Nanobody design against a Sphingomonas XRE family regulator

A methionine on one helix of the target, an XRE family transcriptional regulator from Sphingomonas, offers its flexible hydrophobic side chain to several residues of the starting nanobody. Every structure and binding effect described here is computed, and however plausible, none has been measured.

Target sequence: MTAPPRARLVITADMARKNLGAIAAERGITLTSLSALLGRSAAYMQQYVQRGSPKWLDPDDRLLLAKHLQVDERLLGARDPWTPGEG

Starting nanobody: QVQLQESGGGLVQAGGSLRLSCAASGRITGFLFIGWYRQAPGKERELVATIFWDGDTEYADSVRGRFTIARDNAKNTVYLQMNSLNPEDTAVYYCNALRLGGNRPGYDLYWGQGTQVTVSS

Structure prediction before any mutation:
């Protein structure tokens, strides 16, 4: 069940976690440092990126990561804002 | 602006094989993922296979074990090897790819124009 590609960006849970891993790796940022940024256990981000646990990041964590990494939050799984009448 | 061009579609008998190619006009090592979708007449477009930056792959349940996605970074091309085809695989197959935008926090999403695959019984 996917949205039309030209109309919307659709990021699955697996895409979101893989995107985060790729961005961190490209920029030389360790997953452990991102766990520390979020105030979580040292293994938290590795478990998210490599194992998908949790399936989706907490929204507050996702926003903090998007700001820190300077990427569009939608690449990390944020949805477009809901608009009345869109379904 | 990167362009994606699919090729390799055609008519094939049930049980047969095809290999689709998605050639990019730029280097694919910078994409976060590249994947294939398909759309059959009267059906919604569905994700078929994805290859991620780190080389991991994921497949729709309907094609797992029969289709293999792979990439050749030197040729800037992603392949979809389709084996044991059946008539339900008949569709237009589209490749897509996503990468981070240039110096902006945005992203670029690219789609090819599609290639027809027809499987006859």
């Amino acid at each position: 069940m996917t949205a039309p590609p030209r109309a919307r960006l659709v990021i699955t849970a697996d895409m979101a976690r893989k995107n985060l891993g790729a961005i961190a790796a490209e920029r030389g940022i360790t997953l452990t440092s991102l766990s520390a940024l979020l105030g979580r256990s040292a293994a938290y981000m590795q478990q998210y990126v490599q194992r998908g646990s949790p399936k989706w990041l907490d929204p507050d964590d996702r926003l903090l990561l998007a700001k820190h990494l300077q990427v569009d939050e939608r690449l990390l799984g944020a949805r477009d804002p809901w608009t009345p009448g869109e379904g | 602006q990167v362009q994606l061009q699919e090729s390799g579609g055609g008519l094939v008998q049930a049980g047969g094989s095809l290999r689709l190619s998605c050639a990019a006009s730029g280097r694919i090592t910078g994409f976060l993922f590249i994947g294939w979708y398909r759309q059959a007449p009267g059906k919604e477009r569905e994700l078929v296979a994805t290859i991620f930056w780190d080389g991991d792959t994921e497949y729709a349940d309907s094609v797992r074990g029969r289709f293999t996605i792979a990439r050749d970074n030197a040729k800037n091309t992603v392949y979809l090897q389709m084996n044991s085809l059946n008539p339900e695989d008949t569709a237009v197959y589209y490749c897509n790819a996503l990468r981070l935008g240039g110096n902006r926090p945005g992203y670029d999403l690219y789609w090819g124009q599609g290639t027809q695959v027809t499987v006859s019984s």

Numbering is sequential along each chain, with no antibody scheme applied. The methionine is target M15, met by binder F33, L47 and F52. Nearby, CDR2 reaches the charged D14, R17 and K18 on the same helix, while CDR3 covers target L9, I23, V71, D72 and L75. Every swap is in the binder, and each variant is built on and compared with the current lead, initially the starting nanobody.

Variant 1. L32I+T50R+G106P ranks far lower. In the lead, L32 of CDR1 rests against target N19, T50 of CDR2 grazes M15, and G106 of CDR3 grazes D72. The variant yields no reliable model of the complex. A long, charged arginine may suit the methionine poorly, and proline may restrict the loop, but the three effects cannot be separated.

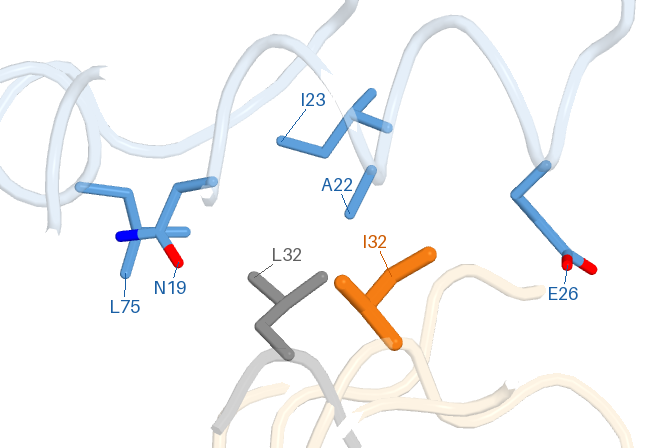
L32I near target N19, A22, I23, E26 and L75, with the old side chain gray, the new one orange and target residues blue. In every panel, a dashed line is a polar contact in that particular model; a bond that most other predictions lack is treated as absent in the text.

Variant 2. N103S is predicted to improve binding and becomes the current lead. Neither asparagine nor serine at this CDR3 position keeps a contact with the target. The neighboring R104, however, now lies against target Q70 and R27, despite sharing the latter's positive charge. The benefit may be indirect, through the shape of the loop, but the contacts do not clearly explain it.

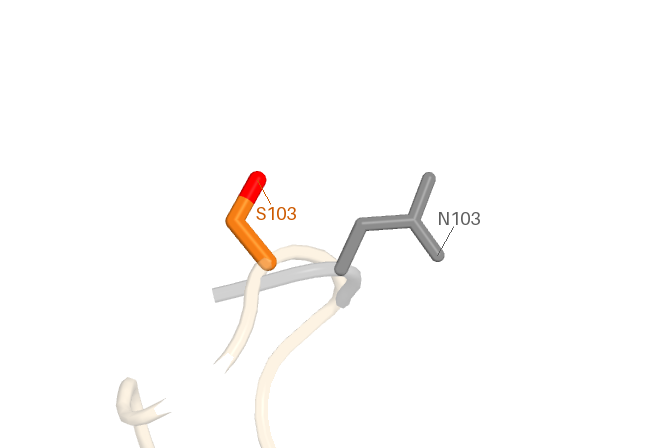
N103S, with no target residue close enough to be drawn.

Variant 3. G30R+N96R is strongly disfavored by the calculation. Neither G30 in CDR1 nor N96 in CDR3 has a steady target contact in the lead, and the variant cannot be placed with confidence. Added bulk or positive charge could be responsible, though no contact shows this.

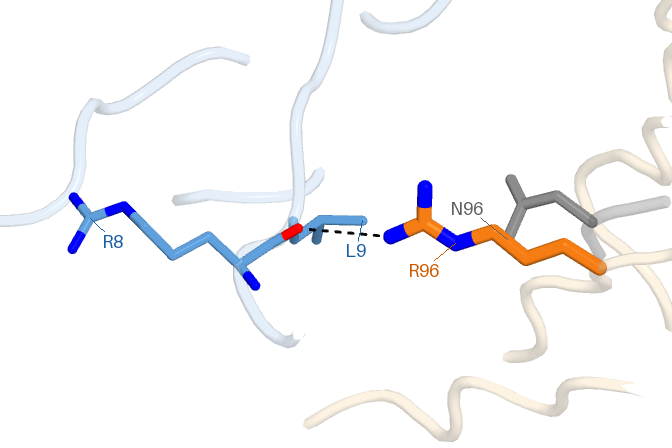
N96R beside target R8 and L9.

Variant 4. With Y107P, predicted affinity decreases sharply. Y107 in CDR3 lies against target L9, D72, R74 and L75 and hydrogen-bonds to R74. With proline, no dependable binding arrangement emerges. Its small ring probably cannot cover the same surface, and it also constrains the backbone.

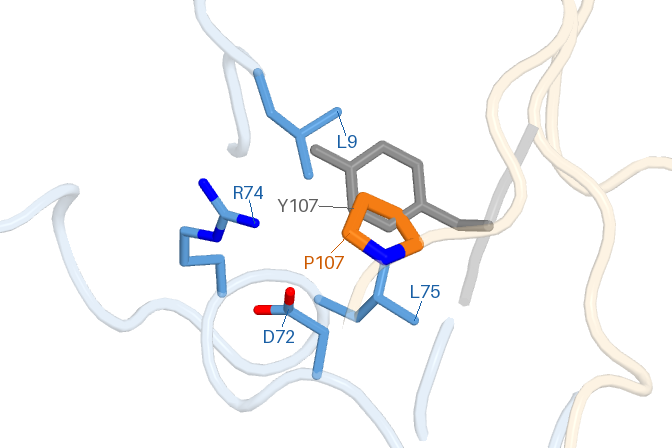
Y107P among target L9, D72, R74 and L75.

Variant 5. N96R+R104G ranks much lower. R96 only brushes target R8, another positive residue. G104 gives up the arginine's contact with R27 and scarcely reaches Q70. Binder L32 gains target L75, while Y107 loses its hydrogen bond to R74. N96R is shared with variant 3, which casts suspicion on it without isolating it.

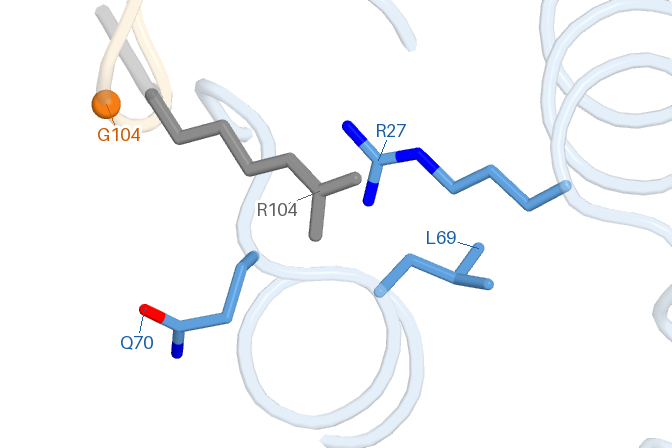
R104G near target R27, L69 and Q70.

Variant 6. L32F+F33L+L100W is predicted to be severely damaging. In the lead, L32 touches target N19, F33 covers I11, M15 and N19, and L100 of CDR3 meets I23. No trustworthy complex is obtained after the swaps. All three positions stay hydrophobic, so the likely problem is shape, with two side chains enlarged and one aromatic ring removed.

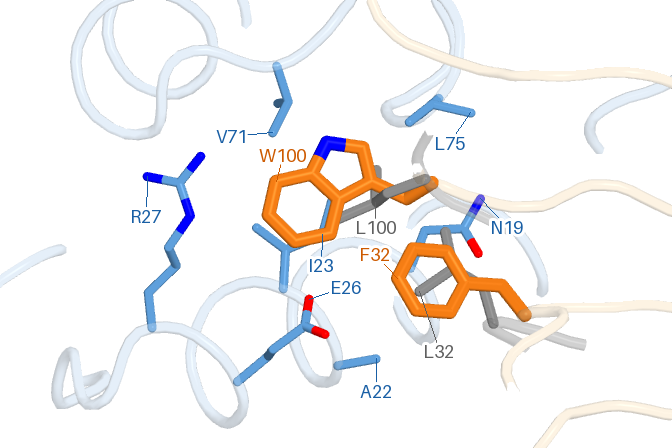
L100W and L32F near target N19, A22, I23, E26, R27, V71 and L75.

Variant 7. G30R+N96R+L109D ranks higher, and all three swaps are carried forward. R30 forms a salt bridge with target E26, and R96 hydrogen-bonds to the backbone of V10, both from previously unengaged positions. D109 in CDR3 touches target L9 more lightly than leucine did, and binder D54 lies less closely against K18.

The only difference from variant 3 is L109D, so this swap turns the outcome around when both arginines are present. The aspartate may balance their charge or help orient R96, though its target contacts do not establish either.

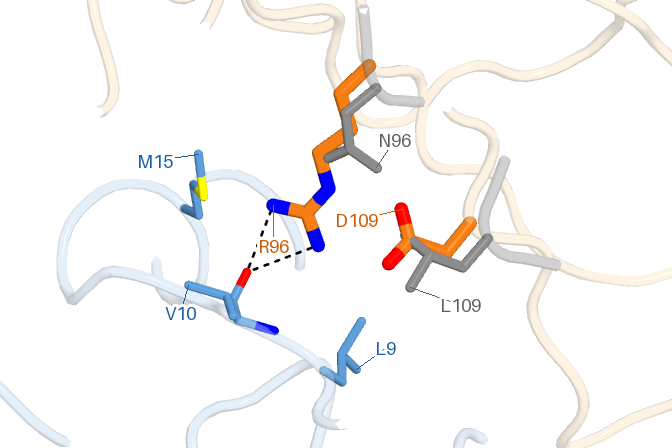
N96R and L109D near target L9, V10 and M15.

Variant 8. E58K leaves predicted affinity about the same, and the lead is kept. E58 in CDR2 sits against target D14, an acid next to an acid, and lysine turns this into a salt bridge. Meanwhile, the hydrogen bond from Y107 to target R74 disappears. Target R17 is also close by, so either charge at position 58 may meet both attraction and repulsion.

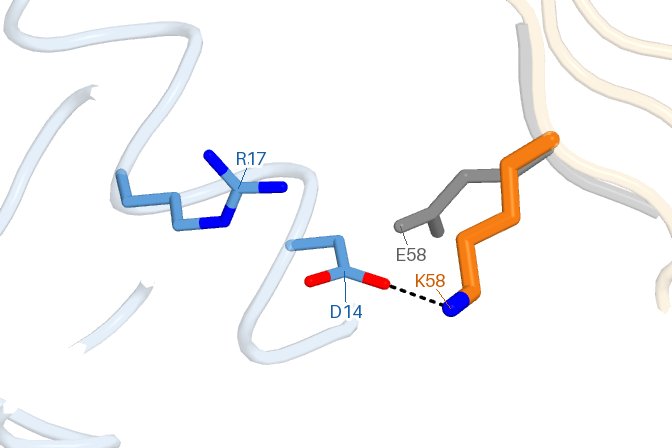
E58K beside target D14 and R17.

Variant 9. I28L+R104G is favored by the calculation and becomes the current lead. Position 28 in CDR1 has no steady target contact before or after. Glycine at 104 removes a positive charge from beside target R27 and only grazes Q70. Relief of that repulsion is a plausible benefit, although I28L may contribute. The gain comes despite F33 losing target N19 and Y107 losing its hydrogen bond to R74. R104G also appeared in variant 5, but there R96 lacked the accompanying D109.

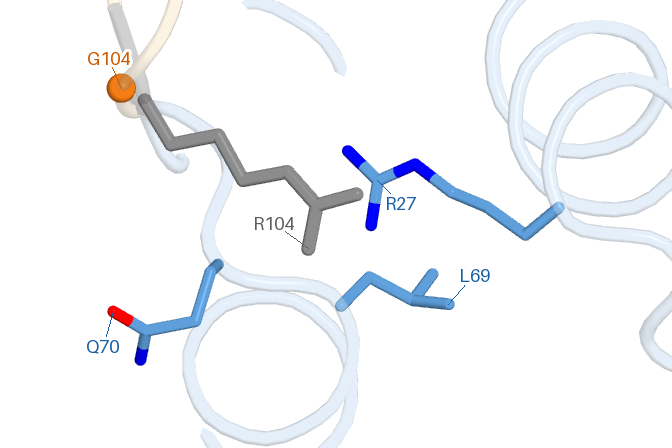
R104G with target R27, L69 and Q70.

Variant 10. R30Q+F33Y+Y107W is predicted to impair binding greatly. Neutral Q30 loses the salt bridge to target E26, Y33 keeps M15 but loses I11, and W107 keeps D72, R74 and L75 but loses L9. The binder shifts on the target, gaining some contacts while L47 leaves M15, W53 leaves G21 and L98 leaves L75. Each swap sheds an interaction, so none can be blamed alone.

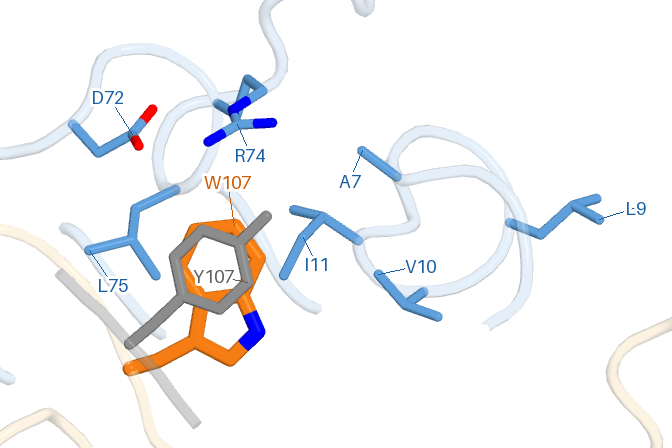
Y107W among target A7, L9, V10, I11, D72, R74 and L75.

Variant 11. Y107L ranks far below the lead. Leucine still meets target D72, R74 and L75 but no longer reaches L9, and a new contact between binder L32 and target L75 does not compensate. The lead already lacks the hydrogen bond to R74, so tyrosine's value probably lies in its shape and its reach to L9, which tryptophan also missed.

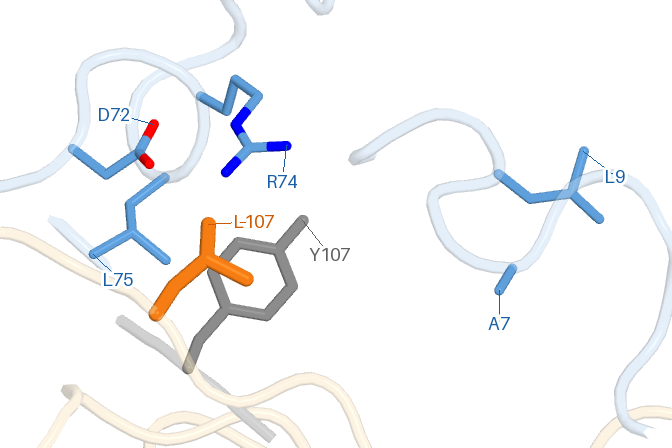
Y107L among target A7, L9, D72, R74 and L75.

Variant 12. D56E is predicted to be tolerated, with no clear gain, and is not adopted. Either acid at this CDR2 position lies against target K18 and forms a salt bridge with it. The flexible lysine can presumably accommodate the extra length.

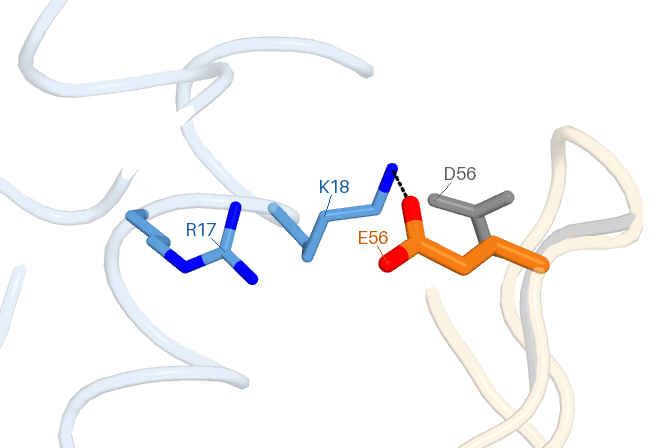
D56E near target R17 and K18.

Variant 13. F33T decreases predicted affinity. Phenylalanine covers target I11 and M15, whereas the smaller, more polar threonine only skims M15 and N19. Binder L32, F52 and D54 pick up contacts with target L75, D14 and K18, respectively, but these apparently cannot replace the ring's hydrophobic cover.

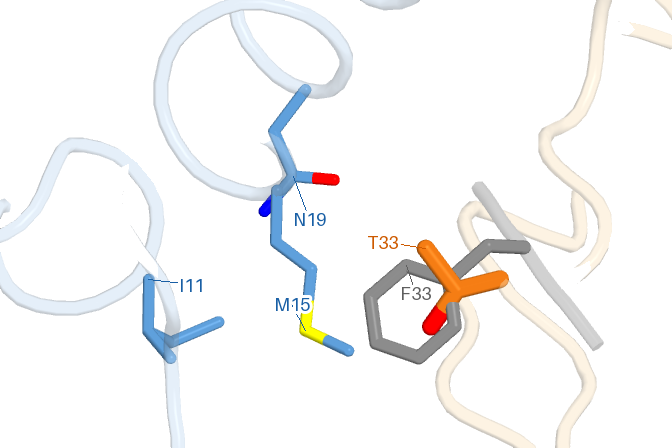
F33T beside target I11, M15 and N19.

Variant 14. The calculation heavily disfavors L98F. L98 in CDR3 nestles against target L9 and L75, and with phenylalanine the modelled binding mode becomes uncertain. Both side chains are hydrophobic, which suggests that the space is too tight for a rigid ring.

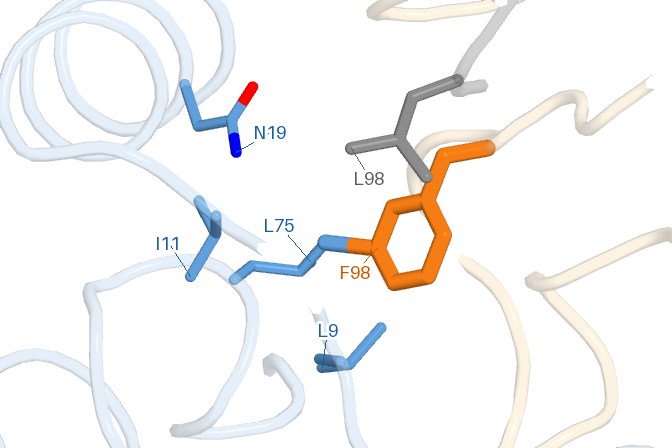
L98F among target L9, I11, N19 and L75.

Variant 15. T50S+L98W also ranks far lower. Serine trims a side chain that only grazes target M15, while tryptophan puts a still larger ring at the position facing L9 and L75. No convincing complex results. This agrees with crowding at 98, although T50S may play a part.

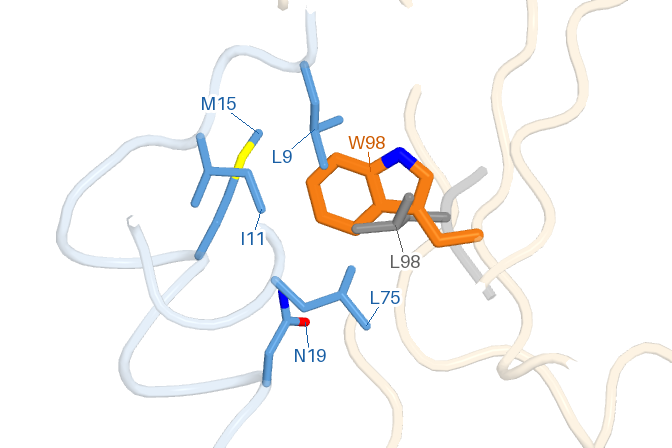
L98W among target L9, I11, M15, N19 and L75.

Variant 16. For R30L+E58N+Y107R, predicted affinity decreases steeply. The swaps remove the charges that pair with target E26 and R17 in the lead, and replace the tyrosine with a positive side chain at the position beside R74. The binder's placement is too uncertain to read new contacts, and any of these changes could contribute.

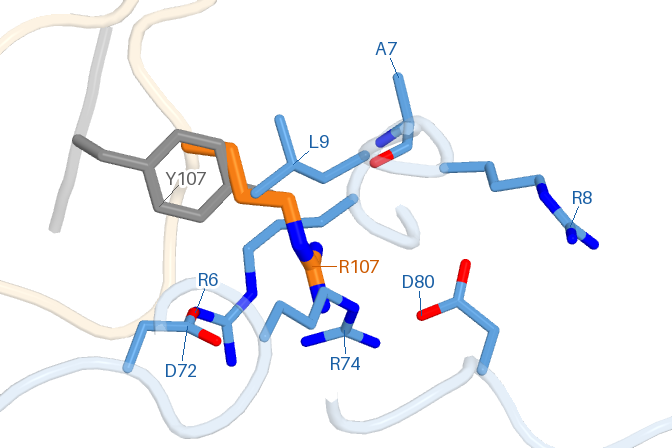
Y107R laid onto the lead's pose, near target R6, A7, R8, L9, D72, R74 and D80.

Variant 17. F52Y+P105A+Y107K is predicted to be highly damaging. In the lead, F52 of CDR2 lies against target M15 and K18, while P105 of CDR3 rests on V71 and makes a backbone-to-backbone hydrogen bond with D72. The variant gives no credible arrangement. Losing Y107 could be enough, judging by the single swaps there, so little can be concluded about F52Y or P105A.

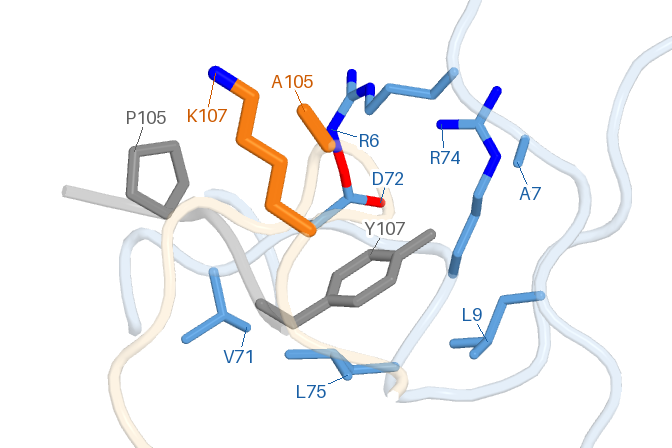
Y107K and P105A laid onto the lead's pose, near target R6, A7, L9, V71, D72, R74 and L75.

The best design overall is variant 9, carrying I28L+G30R+N96R+N103S+R104G+L109D. It ranks far higher than the start, and its interface is predicted with confidence.

Final nanobody: QVQLQESGGGLVQAGGSLRLSCAASGRLTRFLFIGWYRQAPGKERELVATIFWDGDTEYADSVRGRFTIARDNAKNTVYLQMNSLNPEDTAVYYCRALRLGGSGPGYDDYWGQGTQVTVSS

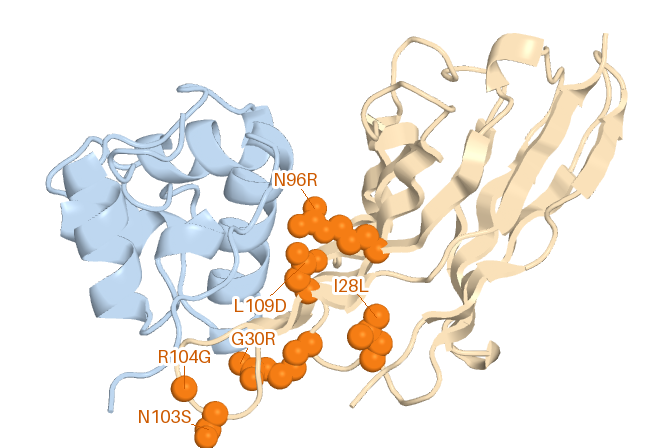
The whole final complex, with the target pale blue, the binder pale orange and side chains that differ from the start as orange spheres.

Against this target, the predictions favor a closely fitted hydrophobic center: phenylalanine at binder 33 over target I11 and M15, leucine at 98 against L9 and L75, and tyrosine at 107 spanning L9, D72, R74 and L75. Binder L32, L47, F52, W53, L100 and P105 complete the modelled surface, though none is tested alone.

Around that center, the favored design pairs binder R30 with target E26 and acids at 54 and 56 with K18. It uses R96 to reach the V10 backbone, with D109 present alongside the added arginines. Serine at 103 is preferred to asparagine, and glycine at 104, introduced together with L28, avoids a positive charge beside target R27. Position 56 accepts either acid and position 58 either charge.

The calculations argue against a small polar residue at 33, aromatic bulk at 98, replacing Y107, and adding R96 without D109.